Interviewer: This site mixes greasy helix side chains with exposed charges and strand backbone, so a binder must cover hydrocarbon without stranding polar groups. The target is a STAS-like domain-containing protein from Deinococcus: MEITKVSLVNIAKTSVCTSSEDGIRVYDTIITEFTKNHIVDLSFKDVKYVISAFLNAAIGQLYKDYSDTYLRERLALSHVNNEQLEILREVIANAKKYYTNMALYEEHRREILGDDDGED

The starting antibody Fv has heavy (HC) and light (LC) chains, each numbered sequentially: VH: QVQLQQSGAELAKPGASVNLSCKASGYAFTLYEMHWVKQRPGQGLEWIGYINPYDGYTSYNQQFKDKATLTADKSSSTAYMQLSRLTYEDSSVYYCARRRRIYLGYYGQLDVWGTGTTVTVSS VL: DVLMTQIPLSLPVSLGDQASISCRSSQNLLTSDGDNILEWYLQKPGQSPKLLIYKASNRFSGVPDRFSGSGSGTDFTLKISRVEAEDLGVYYCFQNDVEISTFGSGTKLEIK

This is the structural model for those sequences.
Amino acid sequence: MEITKVSLVNIAKTSVCTSSEDGIRVYDTIITEFTKNHIVDLSFKDVKYVISAFLNAAIGQLYKDYSDTYLRERLALSHVNNEQLEILREVIANAKKYYTNMALYEEHRREILGDDDGED
Amino acid sequence: QVQLQQSGAELAKPGASVNLSCKASGYAFTLYEMHWVKQRPGQGLEWIGYINPYDGYTSYNQQFKDKATLTADKSSSTAYMQLSRLTYEDSSVYYCARRRRIYLGYYGQLDVWGTGTTVTVSS
Amino acid sequence: DVLMTQIPLSLPVSLGDQASISCRSSQNLLTSDGDNILEWYLQKPGQSPKLLIYKASNRFSGVPDRFSGSGSGTDFTLKISRVEAEDLGVYYCFQNDVEISTFGSGTKLEIK
């Protein structure tokens, strides 16, 4: 299985990774590589500053459609320092909670409203 | 099976260099770091450093940064450690061990170890 | 660098005894998601080290439940509820940092 490098700084076009819009471009790049059956090496090299909003848009969103098992086999991060890792851990914990709750909400809504919920 | 095969014993003179190898099999080599650990006879474990074999990134214990040089060859799934300017204090068993690279907010443990390579520095 | 201090350095026991080994870190090992980056390894005579406990308290696959880890932050303990002959060797705590990691000094578990 081929491994492809995805650089945060190159995709965001800045070493200051604070924009959710730039984060979404990183996310789109990652899922495009997944459709090619590639492993993604997500590089934090040359990142000077990063915040949770960027990381949630770039990485946290992956839990919407991908299991932890899938991501464990398809994703690796490089050049992550301790400060960035602490921010990332919080982002990931929140994303797992959010998308788990969202899935339960959608299942419960279907059970209450039936298969035809009137969204025609 | 996941295995780490280490090179054979080394005899060297003070001031020389030696190259140790650790050949990985049974797993995706570039998804794991290779760590190196020193153990002097009858002594404890000392963490030397690691290499990310995908891009060659290294991190070293400060005590070893002028002693050890870590490299890796993706095509042969082999990690290397060069020990330079050998002294009698470098006579030790050297282990390699793998650690799963960061994925999301998690990374692994030293879950698979080689059997060690003995280096003897003697005049 | 983080300093990892183990007490005692040598722990003589009789088979069947409970054993307790302490590890202290010079830095806080608790991460933002509530896990401690503290591990325990056992090196039996003539063997490579083997992982026993990760995240301070989780037993690695195949590790008997007589091993238990506890503690958080800077103070950690490994307990063996009933020592067996196969448990003899040197126990190391390990600060498993993403960048620079550190082993403890080691505790030799041996027969009285």
């Amino acid at each position: 299985m081929e491994i492809t490098k995805v650089s945060l700084v190159n995709i965001a076009k800045t070493s200051v990774c604070t924009s959710s819009e730039d984060g979404i471009r990183v996310y789109d790049t990652i899922i495009t590589e997944f459709t090619k059956n590639h492993i993604v090496d997500l590089s934090f090299k040359d990142v000077k500053y990063v915040i949770s909003a960027f990381l949630n848009a770039a990485i946290g969103q992956l839990y919407k459609d991908y299991s932890d098992t899938y991501l464990r086999e398809r994703l690796a991060l490089s050049h992550v320092n301790n400060e960035q890792l602490e921010i990332l851990r919080e982002v990931i914990a929140n994303a797992k909670k959010y998308y788990t709750n969202m899935a339960l909400y959608e299942e419960h809504r279907r059970e209450i409203l039936g298969d035809d919920d009137g969204e025609d | 099976q996941v295995q780490l095969q280490q090179s054979g014993a080394e005899l060297a003179k003070p001031g020389a260099s030696v190259n140790l190898s650790c050949k990985a099999s049974g797993y995706a080599f570039t998804l794991y770091e290779m760590h190196w650990v020193k153990q002097r006879p009858g002594q404890g474990l000392e963490w030397i450093g690691y290499i990310n074999p995908y891009d060659g990134y290294t991190s070293y214990n400060q005590q070893f940064k002028d002693k050890a040089t870590l490299t890796a060859d993706k095509s042969s799934s082999t990690a290397y450690m060069q020990l330079s300017r050998l002294t009698y204090e470098d006579s030790s068993v050297y282990y390699c061990a793998r650690r799963r690279r960061i994925y999301l907010g998690y990374y692994g443990q030293l879950d698979v170890w080689g059997t060690g390579t003995t280096v003897t520095v003697s005049s | 660098d983080v300093l990892m201090t183990q007490i005692p350095l040598s722990l003589p026991v009789s088979l069947g005894d409970q054993a307790s080994i302490s590890c202290r870190s010079s830095q806080n090992l608790l991460t933002s998601d509530g896990d401690n980056i503290l591990e325990w390894y056992l090196q039996k005579p003539g063997q490579s080290p083997k992982l026993l406990i990760y995240k301070a308290s989780n037993r690695f696959s195949g590790v008997p439940d007589r091993f238990s880890g506890s503690g958080s932050g800077t103070d950690f303990t490994l307990k063996i509820s009933r020592v067996e002959a196969e448990d003899l060797g040197v126990y190391y705590c390990f600060q498993n940092d993403v960048e620079i990691s550190t082993f403890g000094s080691g505790t030799k578990l041996e027969i009285k």

Designer: All structures and effects here come from computation, and real binding may differ.

Interviewer: How does HC R101G + LC D33I change affinity?

Designer: It probably lowers it sharply. Glycine removes the CDR-H3 salt bridge to target D41, and neighbouring HC R100 loses its hydrogen bond to target L75's backbone. LC I33, in CDR-L1, still lies against target R89, so I suspect the lost arginine.

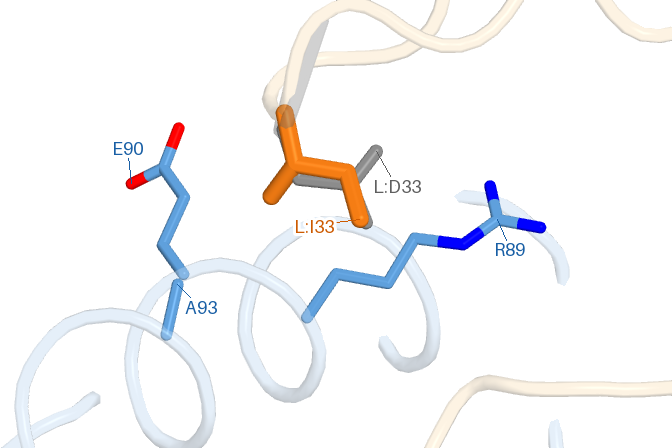
LC D33I near target R89, E90 and A93, with the old side chain gray, the new orange and the target blue. These views use one predicted model apiece and draw its polar contacts as dashes; the discussion ignores those that don't recur across predictions.

Interviewer: Does HC D55S + LC T31L make a weaker binder?

Designer: Yes, much weaker by prediction. HC D55 in CDR-H2 hydrogen-bonds to target H79, and LC T31 in CDR-L1 rests on target R89. Serine may be too short or leucine too bulky, but the mutant has no reliable pose to inspect.

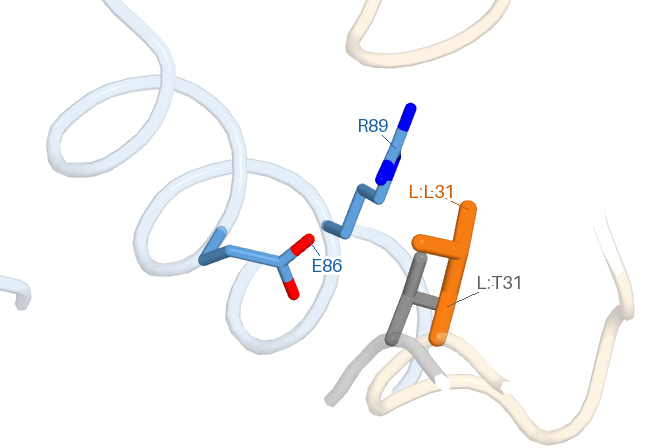
LC T31L near target E86 and R89.

Interviewer: Is HC Y103P + LC S32A worse than the working design?

Designer: Yes, it is modelled as far worse, with uncertain placement. HC Y103 in CDR-H3 covers target L71 and R72, while LC S32 hydrogen-bonds to target E86. Proline restricts the backbone and alanine lacks a hydroxyl, so either could hurt.

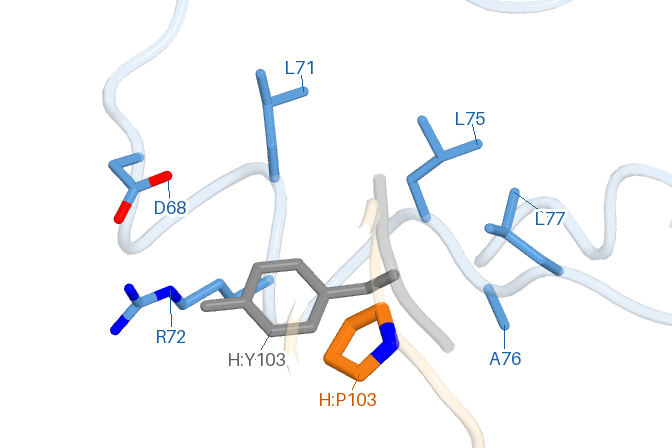
HC Y103P near target L71, R72 and L75.

Interviewer: Does HC Y107R + LC T31V favour binding or disfavour it?

Designer: It is predicted to disfavour it heavily, and no trustworthy pose emerges. Valine keeps threonine's shape, but arginine puts a charge where the CDR-H3 tyrosine meets hydrophobic target L85, with target R89 nearby. That seems the likelier problem.

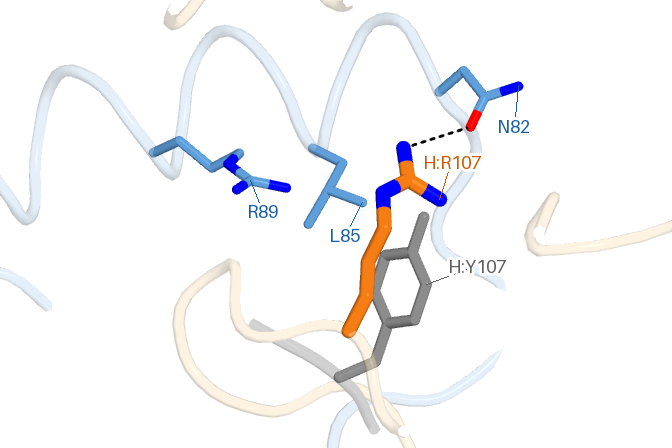
HC Y107R near target N82, L85 and R89.

Interviewer: Briefly, what should HC Y57N + HC R101K do?

Designer: It is expected to diminish binding greatly. Asparagine removes the CDR-H2 ring lying on target H79. Lysine keeps the charge but may not reproduce arginine's grip on target D41. Without a dependable structure, both remain guesses.

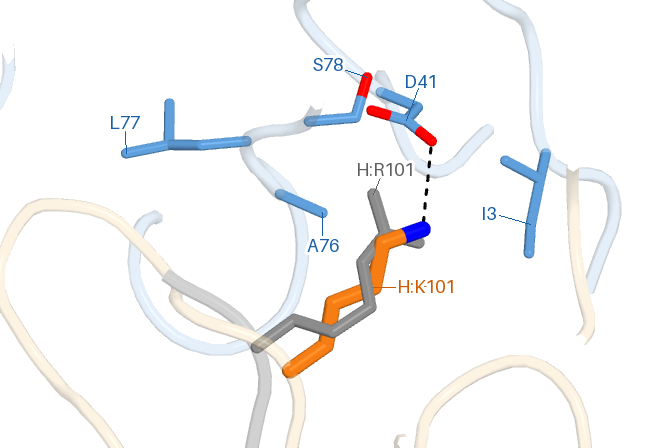
HC R101K near target D41, A76 and S78.

Interviewer: Is HC Y54N + LC T31V a stronger or weaker binder?

Designer: Stronger, in the prediction, and it becomes the working design. In CDR-H2, HC N54 trades tyrosine's packing on target I3 and D41, and its bond to the K5 backbone, for a hydrogen bond to D41. LC V31 still touches target R89. Neither substitution earns sole credit, but valine's acceptability points back to HC Y107R as the earlier culprit.

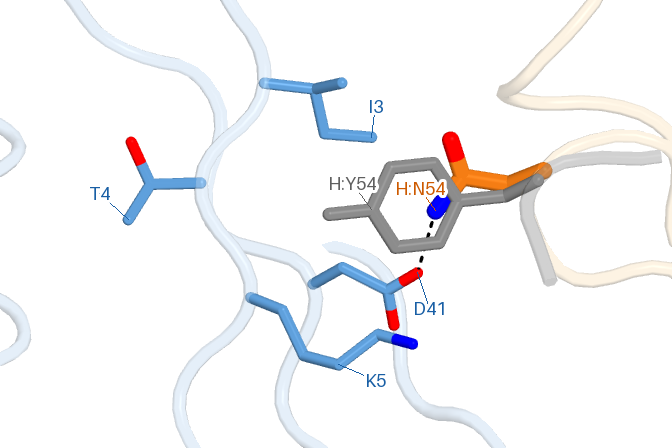
HC Y54N near target I3, K5 and D41.

Interviewer: How does HC T30L + HC N54Y change affinity?

Designer: It probably raises it, and both carry forward. Leucine in CDR-H1 reaches target I3, which threonine only grazes, and the restored tyrosine covers target I3 and D41 again. Shared cover of this hydrophobic strand residue may explain the gain. Asparagine is evidently not essential.

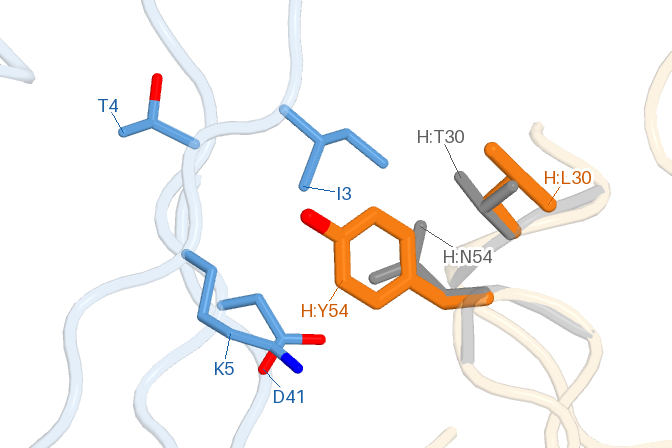
HC N54Y and HC T30L near target I3, K5 and D41.

Interviewer: Does HC R100Y + HC Y106L weaken binding?

Designer: Yes, severely, according to the model. In CDR-H3, HC R100 hydrogen-bonds to the backbone of target R72 and L75, while HC Y106 covers target I92 and bonds to K96. Both replacements merely brush target R72, suggesting that hydrophobic bulk cannot replace those polar links.

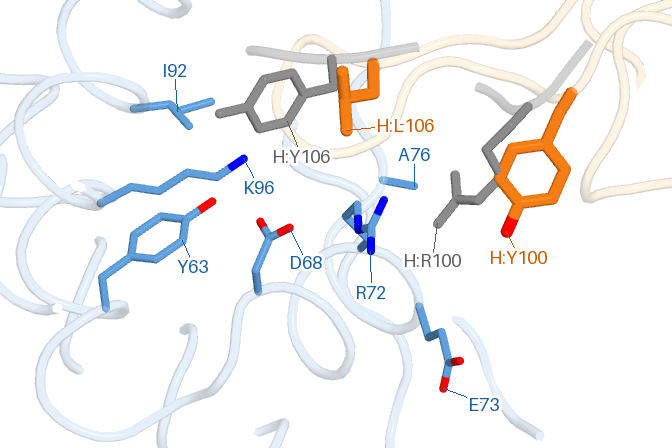
HC R100Y and HC Y106L near target R72, I92 and K96.

Interviewer: Is HC R101I + LC S32M worse than the working design?

Designer: Yes, far worse as computed, with no convincing pose. Isoleucine cannot form the salt bridge to target D41, and methionine lacks the hydroxyl serine offers target E86. Every HC R101 replacement so far fares badly, though always alongside another substitution.

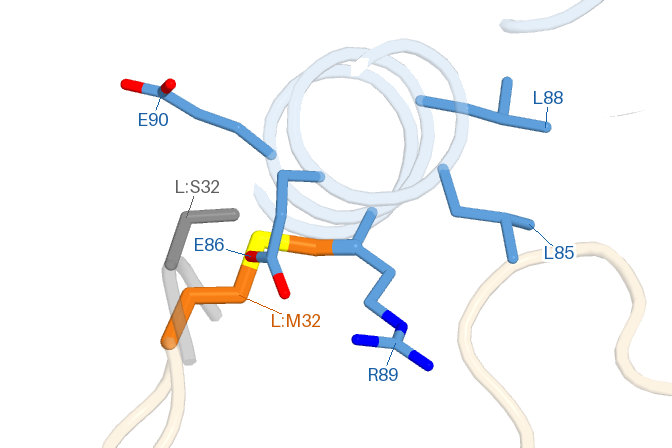
LC S32M near target E86, R89 and E90.

Interviewer: Does HC L30F + LC E99M favour binding?

Designer: It is expected to disfavour it strongly. Phenylalanine still meets target I3, and methionine in CDR-L3, like glutamate, only skims target V80 and N82. HC I102 loses touch with target L85, but these contacts hardly explain so large a drop.

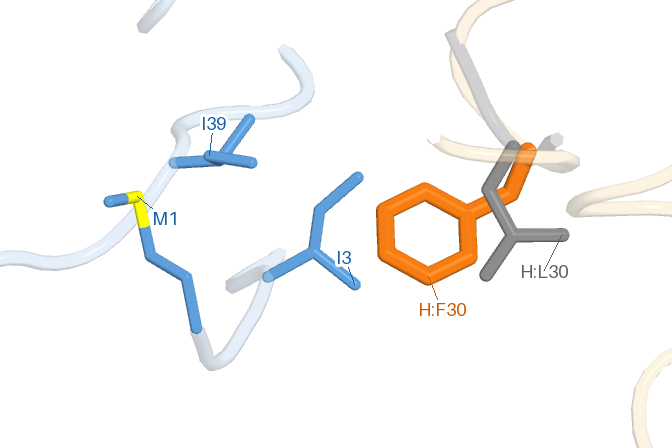
HC L30F near target M1, I3 and I39.

Interviewer: What is the expected effect of HC Y57H + HC Y103M + HC L104M?

Designer: It should enhance binding, and all three join the working design. HC H57 settles against target H79. HC M103 stretches along target R72 through A76. HC M104 keeps leucine's contacts with target Y63, L71, L75 and I92, reaches I59, and bonds backbone to backbone with L75. Flexible methionines may fit this hydrophobic patch more closely.

Salt bridges also appear from HC R100 to target E73 and from LC D33 to target R89, though HC L30 slips away from target I3 and HC R100 releases target L75. No single substitution can claim the gain.

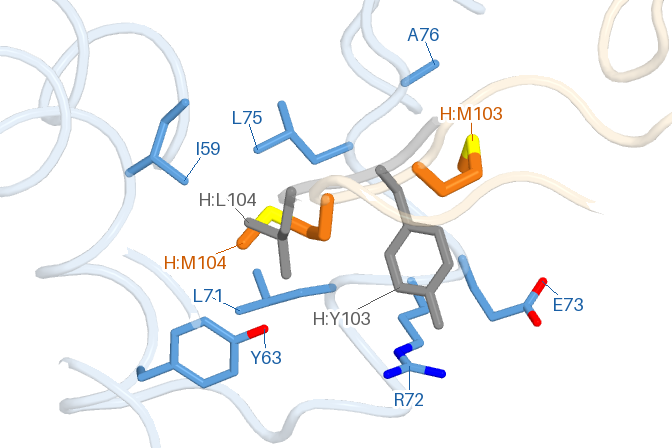
HC L104M and HC Y103M near target I59, Y63, L71, R72 and L75.

Interviewer: Is HC H57Y + LC D97S stronger or weaker?

Designer: Neither; it is predicted to be about on par, so the working design stays. Either ring lies on target H79, and serine in CDR-L3 keeps aspartate's hydrogen bond to target N82. This hints that the methionines matter more than the histidine.

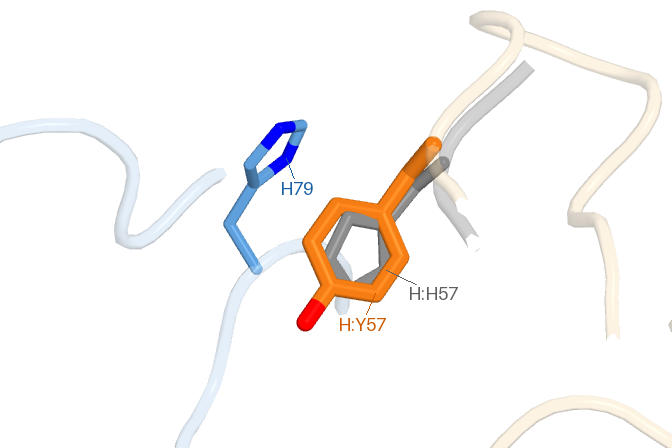
HC H57Y beside target H79.

Interviewer: How does HC L30I + HC L31G change affinity?

Designer: It probably leaves it unchanged, and neither is kept. Isoleucine regains target I3 while glycine gives up target I39. These CDR-H1 effects may cancel, or both may be minor.

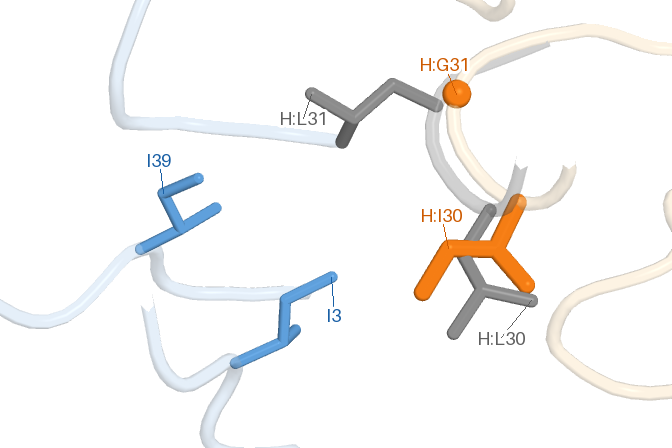
HC L31G and HC L30I near target I3 and I39.

Interviewer: Does HC M103D + LC E99R make a weaker binder?

Designer: Yes, a far weaker one by prediction, with no credible pose. Aspartate puts a short, charged group where methionine lies along the target, close to E73. Arginine reverses the charge of LC E99, which now hydrogen-bonds to target N82. Either could be responsible.

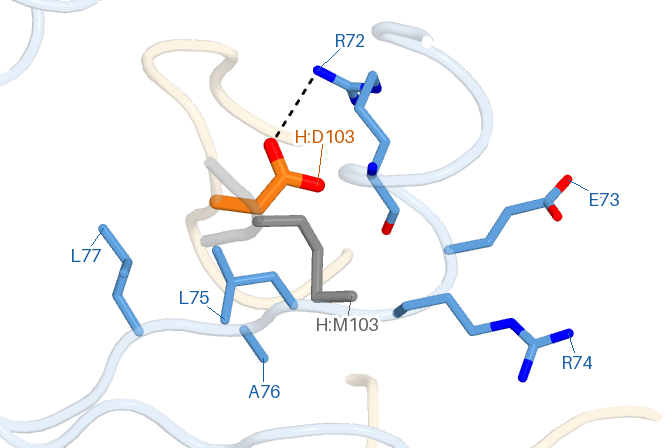
HC M103D near target R72, E73, L75 and A76.

Interviewer: Is HC Y54W + HC M104F worse than the working design?

Designer: No, it is modelled as equivalent, and is not adopted. Tryptophan keeps target I3 and D41 covered and adds a hydrogen bond to D41. Phenylalanine retains most of methionine's contacts, including the backbone bond, although HC Y106 loses its bond to target K96. Both positions seem to accept larger rings.

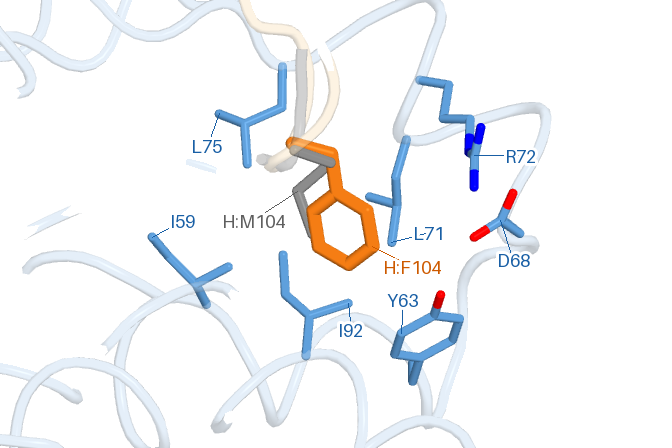
HC M104F near target I59, Y63, L71 and I92.

Interviewer: Does LC V31E + LC S32Y favour binding or disfavour it?

Designer: Neither, the prediction suggests, so the working design stands. LC E31 takes over the salt bridge to target R89 from LC D33. LC Y32 gives up serine's hydrogen bonds to target E86 and leans on E90. Serine is therefore replaceable, at least in this pairing.

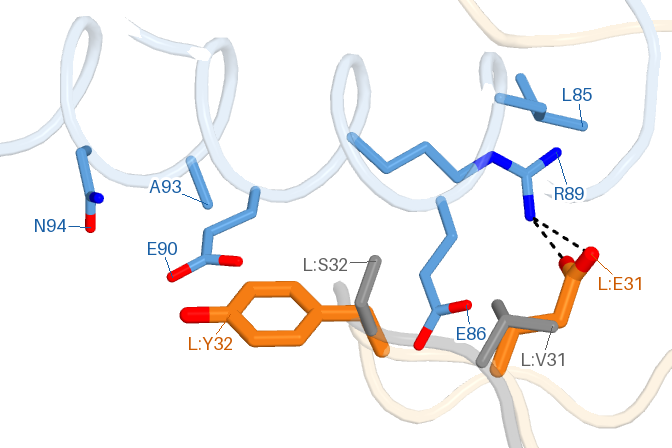
LC S32Y and LC V31E near target E86, R89 and E90.

Interviewer: Which design is best overall?

Designer: The one with HC T30L + HC Y57H + HC Y103M + HC L104M + LC T31V. It is predicted to bind far better than the start, with a confidently modelled interface: VH: QVQLQQSGAELAKPGASVNLSCKASGYAFLLYEMHWVKQRPGQGLEWIGYINPYDGHTSYNQQFKDKATLTADKSSSTAYMQLSRLTYEDSSVYYCARRRRIMMGYYGQLDVWGTGTTVTVSS VL: DVLMTQIPLSLPVSLGDQASISCRSSQNLLVSDGDNILEWYLQKPGQSPKLLIYKASNRFSGVPDRFSGSGSGTDFTLKISRVEAEDLGVYYCFQNDVEISTFGSGTKLEIK

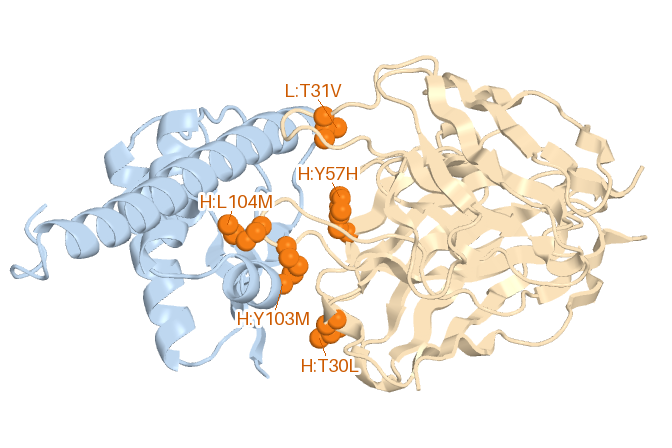
The final complex, target pale blue and binder pale orange, with side chains that differ from the start as orange spheres.

Interviewer: What does this target want from a binder?

Designer: The predictions favour a CDR-H3 with a hydrophobic centre and polar flanks. That means methionine at HC 103, methionine or phenylalanine at HC 104 against target I59, Y63, L71 and I92, and backbone bonds to target L75 and L77. Around these, they favour arginines at HC 100 and 101 for target E73 and D41, and tyrosines at HC 106 and 107.

At the edges, they favour rings at HC 54 and 57, an acid in CDR-L1 for target R89, and hydrogen-bonding partners for target H79 and N82. With the caution that substitutions come in groups, they argue against replacing either arginine, putting proline or aspartate at HC 103, introducing a positive charge at HC 107, or removing the acid at LC 99.